Tuning a nanobody against a RusA family nuclease

The target is a RusA family crossover junction endodeoxyribonuclease from Rothia, possibly a single domain of the protein. The site spans several beta strands and a neighbouring stretch of helix and loop, mixing aromatic, aliphatic and charged side chains.

Target sequence: MQEVSFFVPGVPVPQGSKNAGVRNGRAFMYEANKKHKPWRKKIQDAAEQYRGAFAGETPVHIEETYVFERPPSVKPSKRPHMCVKPDLDKLERSTGDSVSAAKVWQDDSRVVSRFSQKLYEDETHLPLGAHITIREVTE

Starting nanobody: QVQLQESGGGLVQAGGSLRLSCAASGNLAIYPWVGWYRQAPGKEREFVAGIFGGTETYADSVKGRFTISRDNAKNTVYLQMNSLKPEDTAVYYCAAVNIRLAETYWGQGTQVTVSS

This is the structural model for those sequences.
Amino acid sequence: MQEVSFFVPGVPVPQGSKNAGVRNGRAFMYEANKKHKPWRKKIQDAAEQYRGAFAGETPVHIEETYVFERPPSVKPSKRPHMCVKPDLDKLERSTGDSVSAAKVWQDDSRVVSRFSQKLYEDETHLPLGAHITIREVTE
Amino acid sequence: QVQLQESGGGLVQAGGSLRLSCAASGNLAIYPWVGWYRQAPGKEREFVAGIFGGTETYADSVKGRFTISRDNAKNTVYLQMNSLKPEDTAVYYCAAVNIRLAETYWGQGTQVTVSS
């Protein structure tokens, strides 16, 4: 029974930020310099430590928690949940494609169940980015 | 559900080192996210360091000076703090997060005071 977890910094930052990395638990988006998909590459790079973890026809469950910065104008008392873009299903697709590219599993068809959520950082005290757990389904 | 207890705080001179420990009641291994936060007087609690599976994350202000580790066999999380500065003075809190429920479990805190 196998389970892996990893964190991917990469939440959007305001236009004009050029630094890459994690600062005060915050992830920066590096200014896109090409036609690459920087977020997908960040997920793939982080997932590569688990290449081959779920071989062949192994069925898996994935959990994806995406933590975003709450804009100052968005008050928790009035709008507690992140009801804005990006769409959760598009985040899921990006993650699935990136994990497949990292060869953590053979392909997306091995995912038999998933749990996903979008949170503002003040809801959880987690750093900004994607918190991903993948585990083998044995039942 | 989990109860956390920090220890290892105290008074230290600038440039010194301290090692904080966080002992858990119950199985810490079921919490993939564990971390350290701190709160100085009159300030909001801020993230210091966290560990999530194979990933360690540090606030910029402590990167290169602090190291987080966890020992699931001892049910304990550690924070090694080197090259301490007066601005590191704060109450340090251990936390475990139930990510699925978005619930954070806090310890009671341990005081770290760095004198110049």

Numbering runs sequentially along each chain and follows no antibody scheme. All structures and binding effects here are computed estimates that only experiments could confirm.

At the start, the binder's CDR2 lies along target Ser5, Phe6 and Phe7, while CDR3 reaches target Glu63, Thr65 and Gln117. Binder Trp33 in CDR1 and framework residues Tyr37 and Trp106 meet the target loop from His125 to Pro127. Each design is compared with the parent sequence, meaning the best one so far.

1. Problem: How should the W33F design rank against the parent sequence in binding the target? Solution: Above it, by prediction. Binder Trp33 packs against target Leu126, Pro127 and His131. Phenylalanine keeps the first two contacts, and binder Ala102 now reaches target Leu119. A smaller ring may let the binder settle more comfortably. The swap is carried forward.

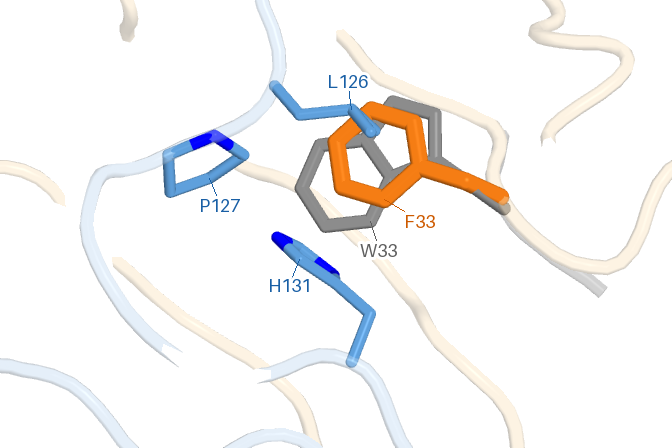
W33F beside target Leu126, Pro127 and His131, with the old side chain in gray, the new one in orange and target residues in blue. Only one of the repeated predictions is pictured each time, with dashes for its possible hydrogen bonds; the text counts only contacts that most of the models share.

2. Problem: Sort F52L into one of three bins: stronger binder, weaker binder or no change. Solution: Weaker binder, as modelled. Binder Phe52 in CDR2 rests on target Ser5, Phe6, Phe7, His131 and Ile132. Leucine is also hydrophobic but loses Ile132, which suggests that this patch needs the reach and flat face of a ring. Phe52 stays.

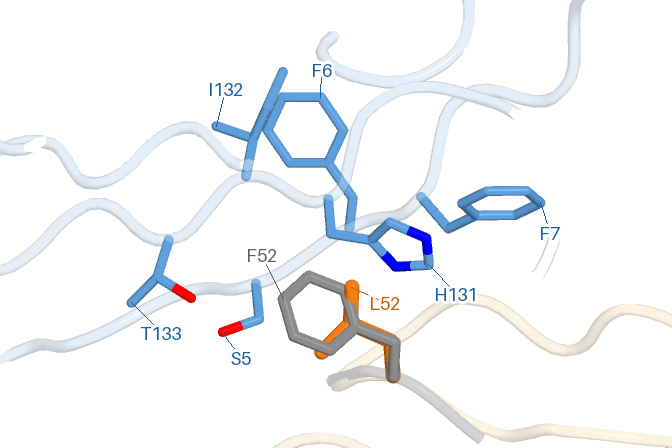
F52L with target Ser5, Phe6, Phe7, His131, Ile132 and Thr133.

3. Problem: How would F52N change the interaction with the target? Solution: It is predicted to weaken it greatly. Asparagine hydrogen bonds to target Ser5 but gives up Phe7, His131 and Ile132, and the backbone hydrogen bond from binder Gly54 to target Ser5 disappears. A small polar amide seems a poor substitute for broad nonpolar packing, and the swap is dropped.

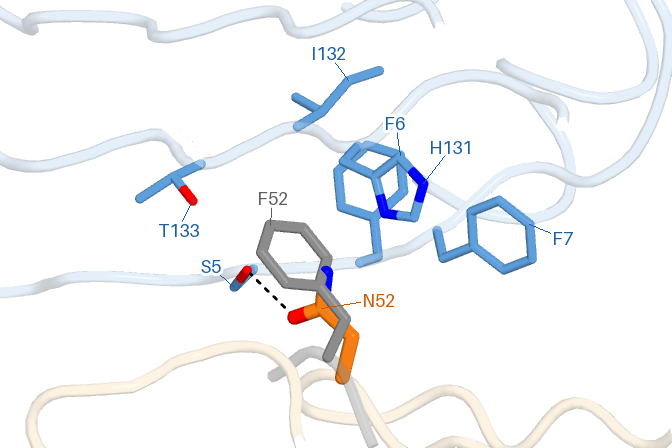
F52N with target Ser5, Phe6, Phe7, His131, Ile132 and Thr133.

4. Problem: Evaluate the effect of T55L on the binder's affinity. Solution: Predicted affinity falls sharply. Binder Thr55 in CDR2 packs against target Phe7 and hydrogen bonds to its backbone. Leucine is larger and has no hydroxyl to make that bond. This may explain the result, but the design yields no reliable bound arrangement to inspect. Thr55 stays.

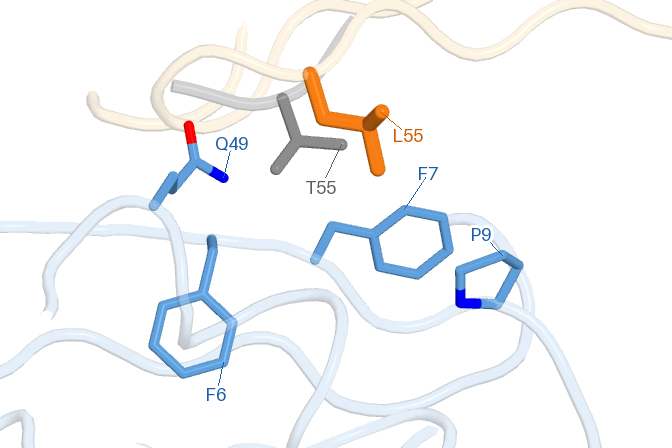
T55L with target Phe6, Phe7, Pro9 and Gln49.

5. Problem: Might V97M make this a weaker binder? Solution: Yes, the prediction is weaker. Binder Val97 in CDR3 touches target Thr124 and Leu126. Methionine trades Thr124 for His125, and binder Ala102 loses target Leu119. The longer chain may nudge CDR3 out of a snug fit, so valine remains.

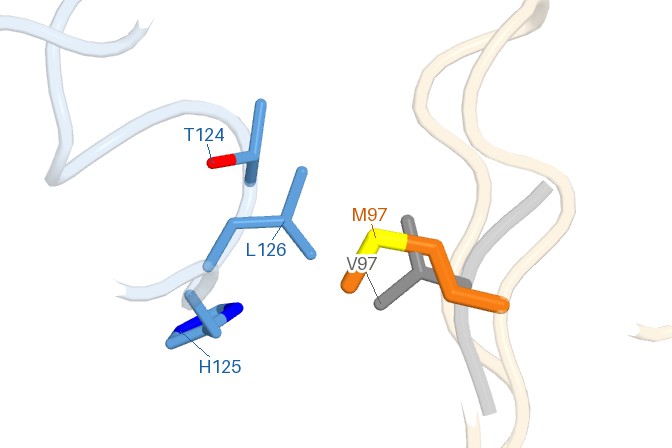
V97M with target Thr124, His125 and Leu126.

6. Problem: Where does F33H rank against the parent sequence? Solution: About level in predicted binding. Histidine leaves target Leu126 and Pro127 and only grazes Ser5 and Thr133. Binder Phe52 also sheds several contacts while gaining target Pro127, and binder Ile99 gains target His131. The contacts do not explain why so much rearrangement costs so little. Phe33 is retained.

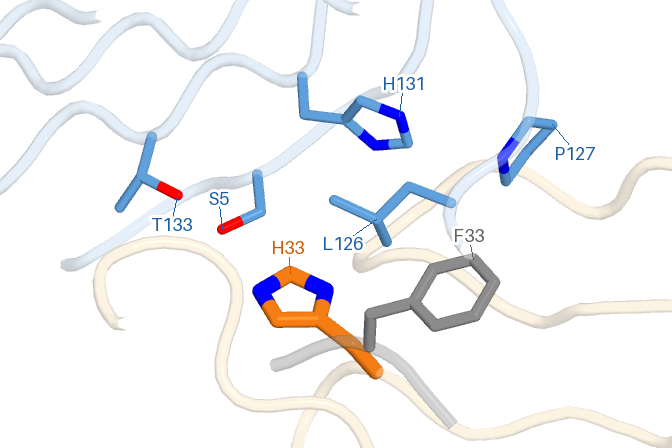
F33H with target Ser5, Leu126, Pro127, His131 and Thr133.

7. Problem: Is E103T a stronger binder, a weaker binder or no change? Solution: Essentially no change is predicted. Binder position 103 in CDR3 just brushes target Thr124 with either side chain. Removing a negative charge probably matters little this far out on the rim. The parent sequence stands.

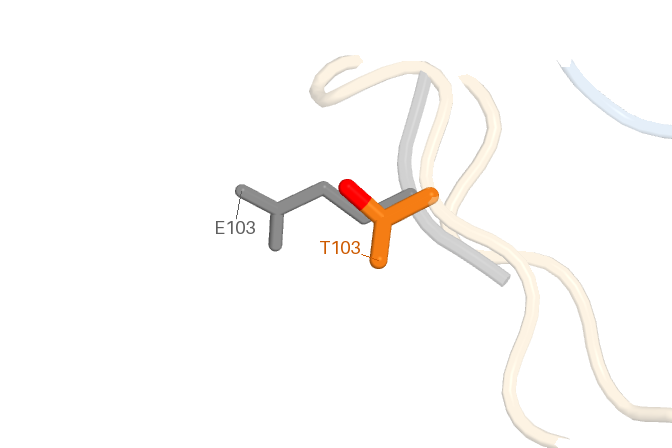
E103T, with no target residue close enough to be drawn.

8. Problem: What would P32K do to the interaction? Solution: It is expected to strengthen it. Binder Pro32 in CDR1 has no lasting contact with the target, whereas lysine forms a salt bridge with target Glu3. The new charge pair may outweigh the loss of a hydrogen bond between the backbone of binder Gly54 and target Tyr50, though removing proline could also relax the loop. Lys32 joins the parent sequence.

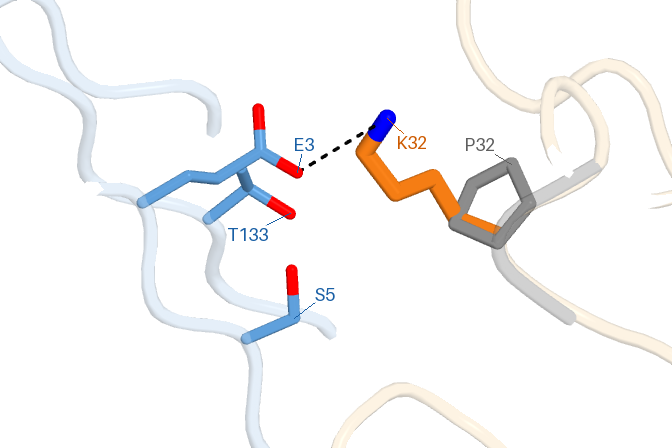
P32K with target Glu3, Ser5 and Thr133.

9. Problem: Evaluate the effect of T55I/T57K/V97I on affinity. Solution: Computed affinity drops steeply. Binder Ile55 loses both the hydrogen bond and the packing with target Phe7, and binder Gly54 loses its backbone bond to target Ser5. In the binder, Lys57 still touches target Phe7 as threonine does, while Ile97 keeps target Leu126 but loses Thr124. The missing hydroxyl at 55 echoes T55L, but these swaps cannot be judged separately. None is kept.

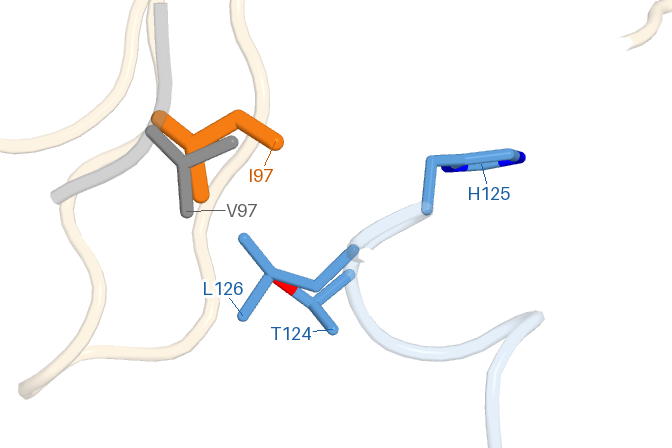
V97I with target Thr124, His125 and Leu126.

10. Problem: Would R100K leave the binder any weaker? Solution: Not weaker, just about equivalent in the prediction. Like binder Arg100 in CDR3, lysine forms a salt bridge with target Glu63 and leans on Phe115, though it also sits near the like-charged Arg135. Either long, positive side chain appears to serve. Arginine stays.

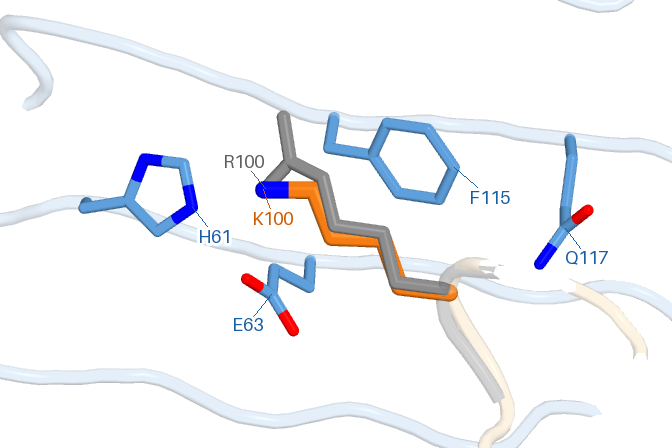
R100K with target His61, Glu63, Phe115 and Gln117.

11. Problem: How should F33Y rank against the parent sequence? Solution: Roughly level, as computed. Tyrosine covers target Leu126 and Pro127 just as phenylalanine does, and its added hydroxyl finds no partner on the target. The parent sequence is unchanged.

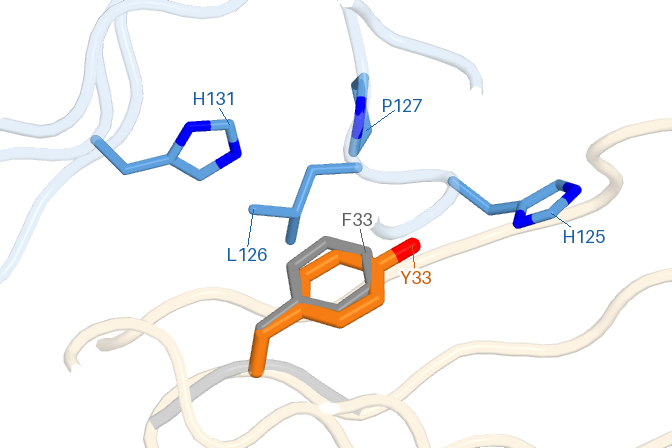
F33Y with target His125, Leu126, Pro127 and His131.

12. Problem: Which bin takes T57I/I99L/E103V: stronger, weaker or no change? Solution: No appreciable change is predicted. Binder Ile57 adds target Pro127 to its Phe7 contact, and binder Phe33 gains target His131. Binder Leu99 in CDR3 keeps target His131 and a backbone hydrogen bond to Gln117, but loses Thr65 and Leu126. Binder Val103 remains peripheral. Gains and losses may cancel, and the set is not adopted.

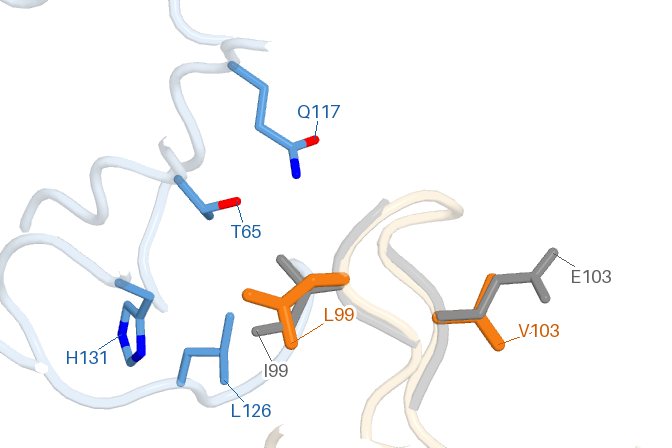
I99L and E103V with target Thr65, Gln117, Leu126 and His131.

13. Problem: How would F52D alter the interaction? Solution: It would weaken it severely, by prediction. Aspartate hydrogen bonds to target His131 and still touches Phe7, but abandons Ser5, Phe6 and Ile132. As with asparagine, one polar bond apparently cannot replace the ring, and partly burying a charge may add to the cost. Phe52 stays.

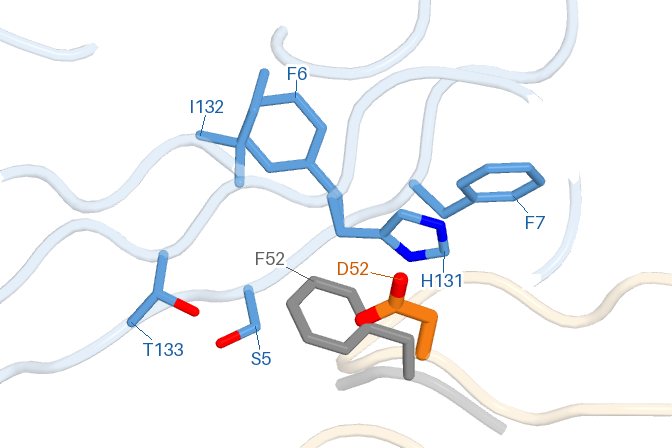
F52D with target Ser5, Phe6, Phe7, His131, Ile132 and Thr133.

14. Problem: Evaluate what F33Y/G54D/I99L does to affinity. Solution: Predicted affinity increases. Binder Asp54 in CDR2 keeps the backbone bond to target Ser5 and adds a hydrogen bond to Tyr50. Binder Tyr33 preserves the ring contacts, while binder Leu99 holds target Thr65, Gln117 and His131 but releases Leu126. The Tyr50 bond is a plausible contributor, yet G54D is never tested alone, so the gain belongs to the combination. All three swaps are carried forward.

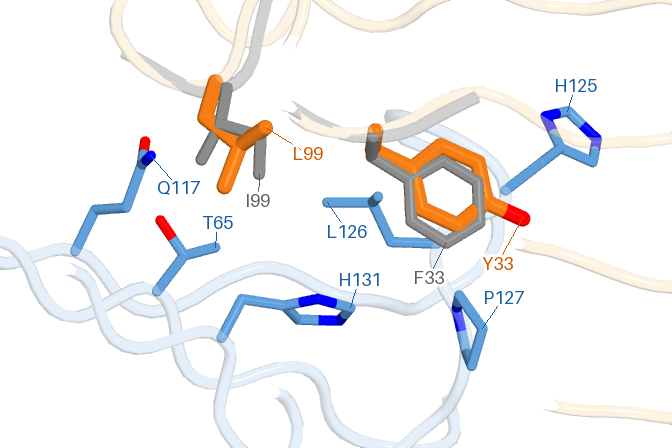
I99L and F33Y with target Thr65, Gln117, His125, Leu126, Pro127 and His131.

15. Problem: Might F52S/D54E/L99K make a weaker binder? Solution: Yes, far weaker by prediction, with no dependable placement on the target. In the binder, these swaps remove the ring at 52, lengthen the acid that meets target Tyr50, and put a charge where leucine packs against target Thr65 and His131. Losing the ring fits the earlier results at 52, but the blame cannot be divided. The set is discarded.

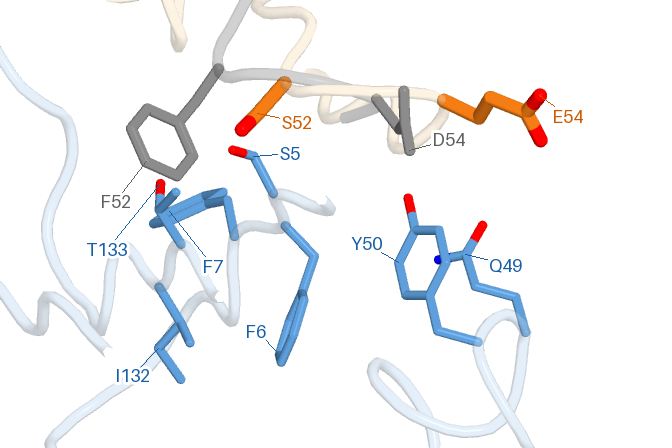
F52S and D54E with target Ser5, Phe6, Phe7, Gln49, Tyr50, Ile132 and Thr133.

The best design overall is design 14, which differs from the start by P32K/W33Y/G54D/I99L. It is predicted to bind far better than the starting nanobody, with a confidently modelled interface.

Final nanobody: QVQLQESGGGLVQAGGSLRLSCAASGNLAIYKYVGWYRQAPGKEREFVAGIFGDTETYADSVKGRFTISRDNAKNTVYLQMNSLKPEDTAVYYCAAVNLRLAETYWGQGTQVTVSS

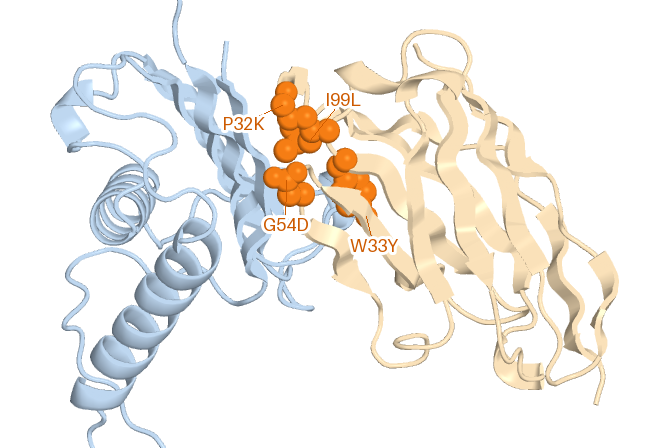
The whole final complex, with the target in pale blue, the binder in pale orange and side chains that differ from the start as orange spheres.

The predictions favor a binder that holds the target's Ser5 to Phe7 strand with phenylalanine at 52, a backbone hydrogen bond from 54 and threonine at 55. They favor a ring smaller than tryptophan at binder position 33 and lysine at 32, although in the final model that lysine rests on target Thr133 rather than pairing with Glu3. In CDR3 they support compact valine at 97, isoleucine or leucine at 99, and a positive side chain at 100 facing target Glu63. Aspartate at 54, reaching target Tyr50, is supported as part of a combination, while binder position 103 seems tolerant. Binder Tyr37 and Trp106 meet target His125 but are untested. The predictions argue against methionine at 97, hydrophobic replacements for threonine at 55 and, most consistently, giving up the aromatic ring at 52.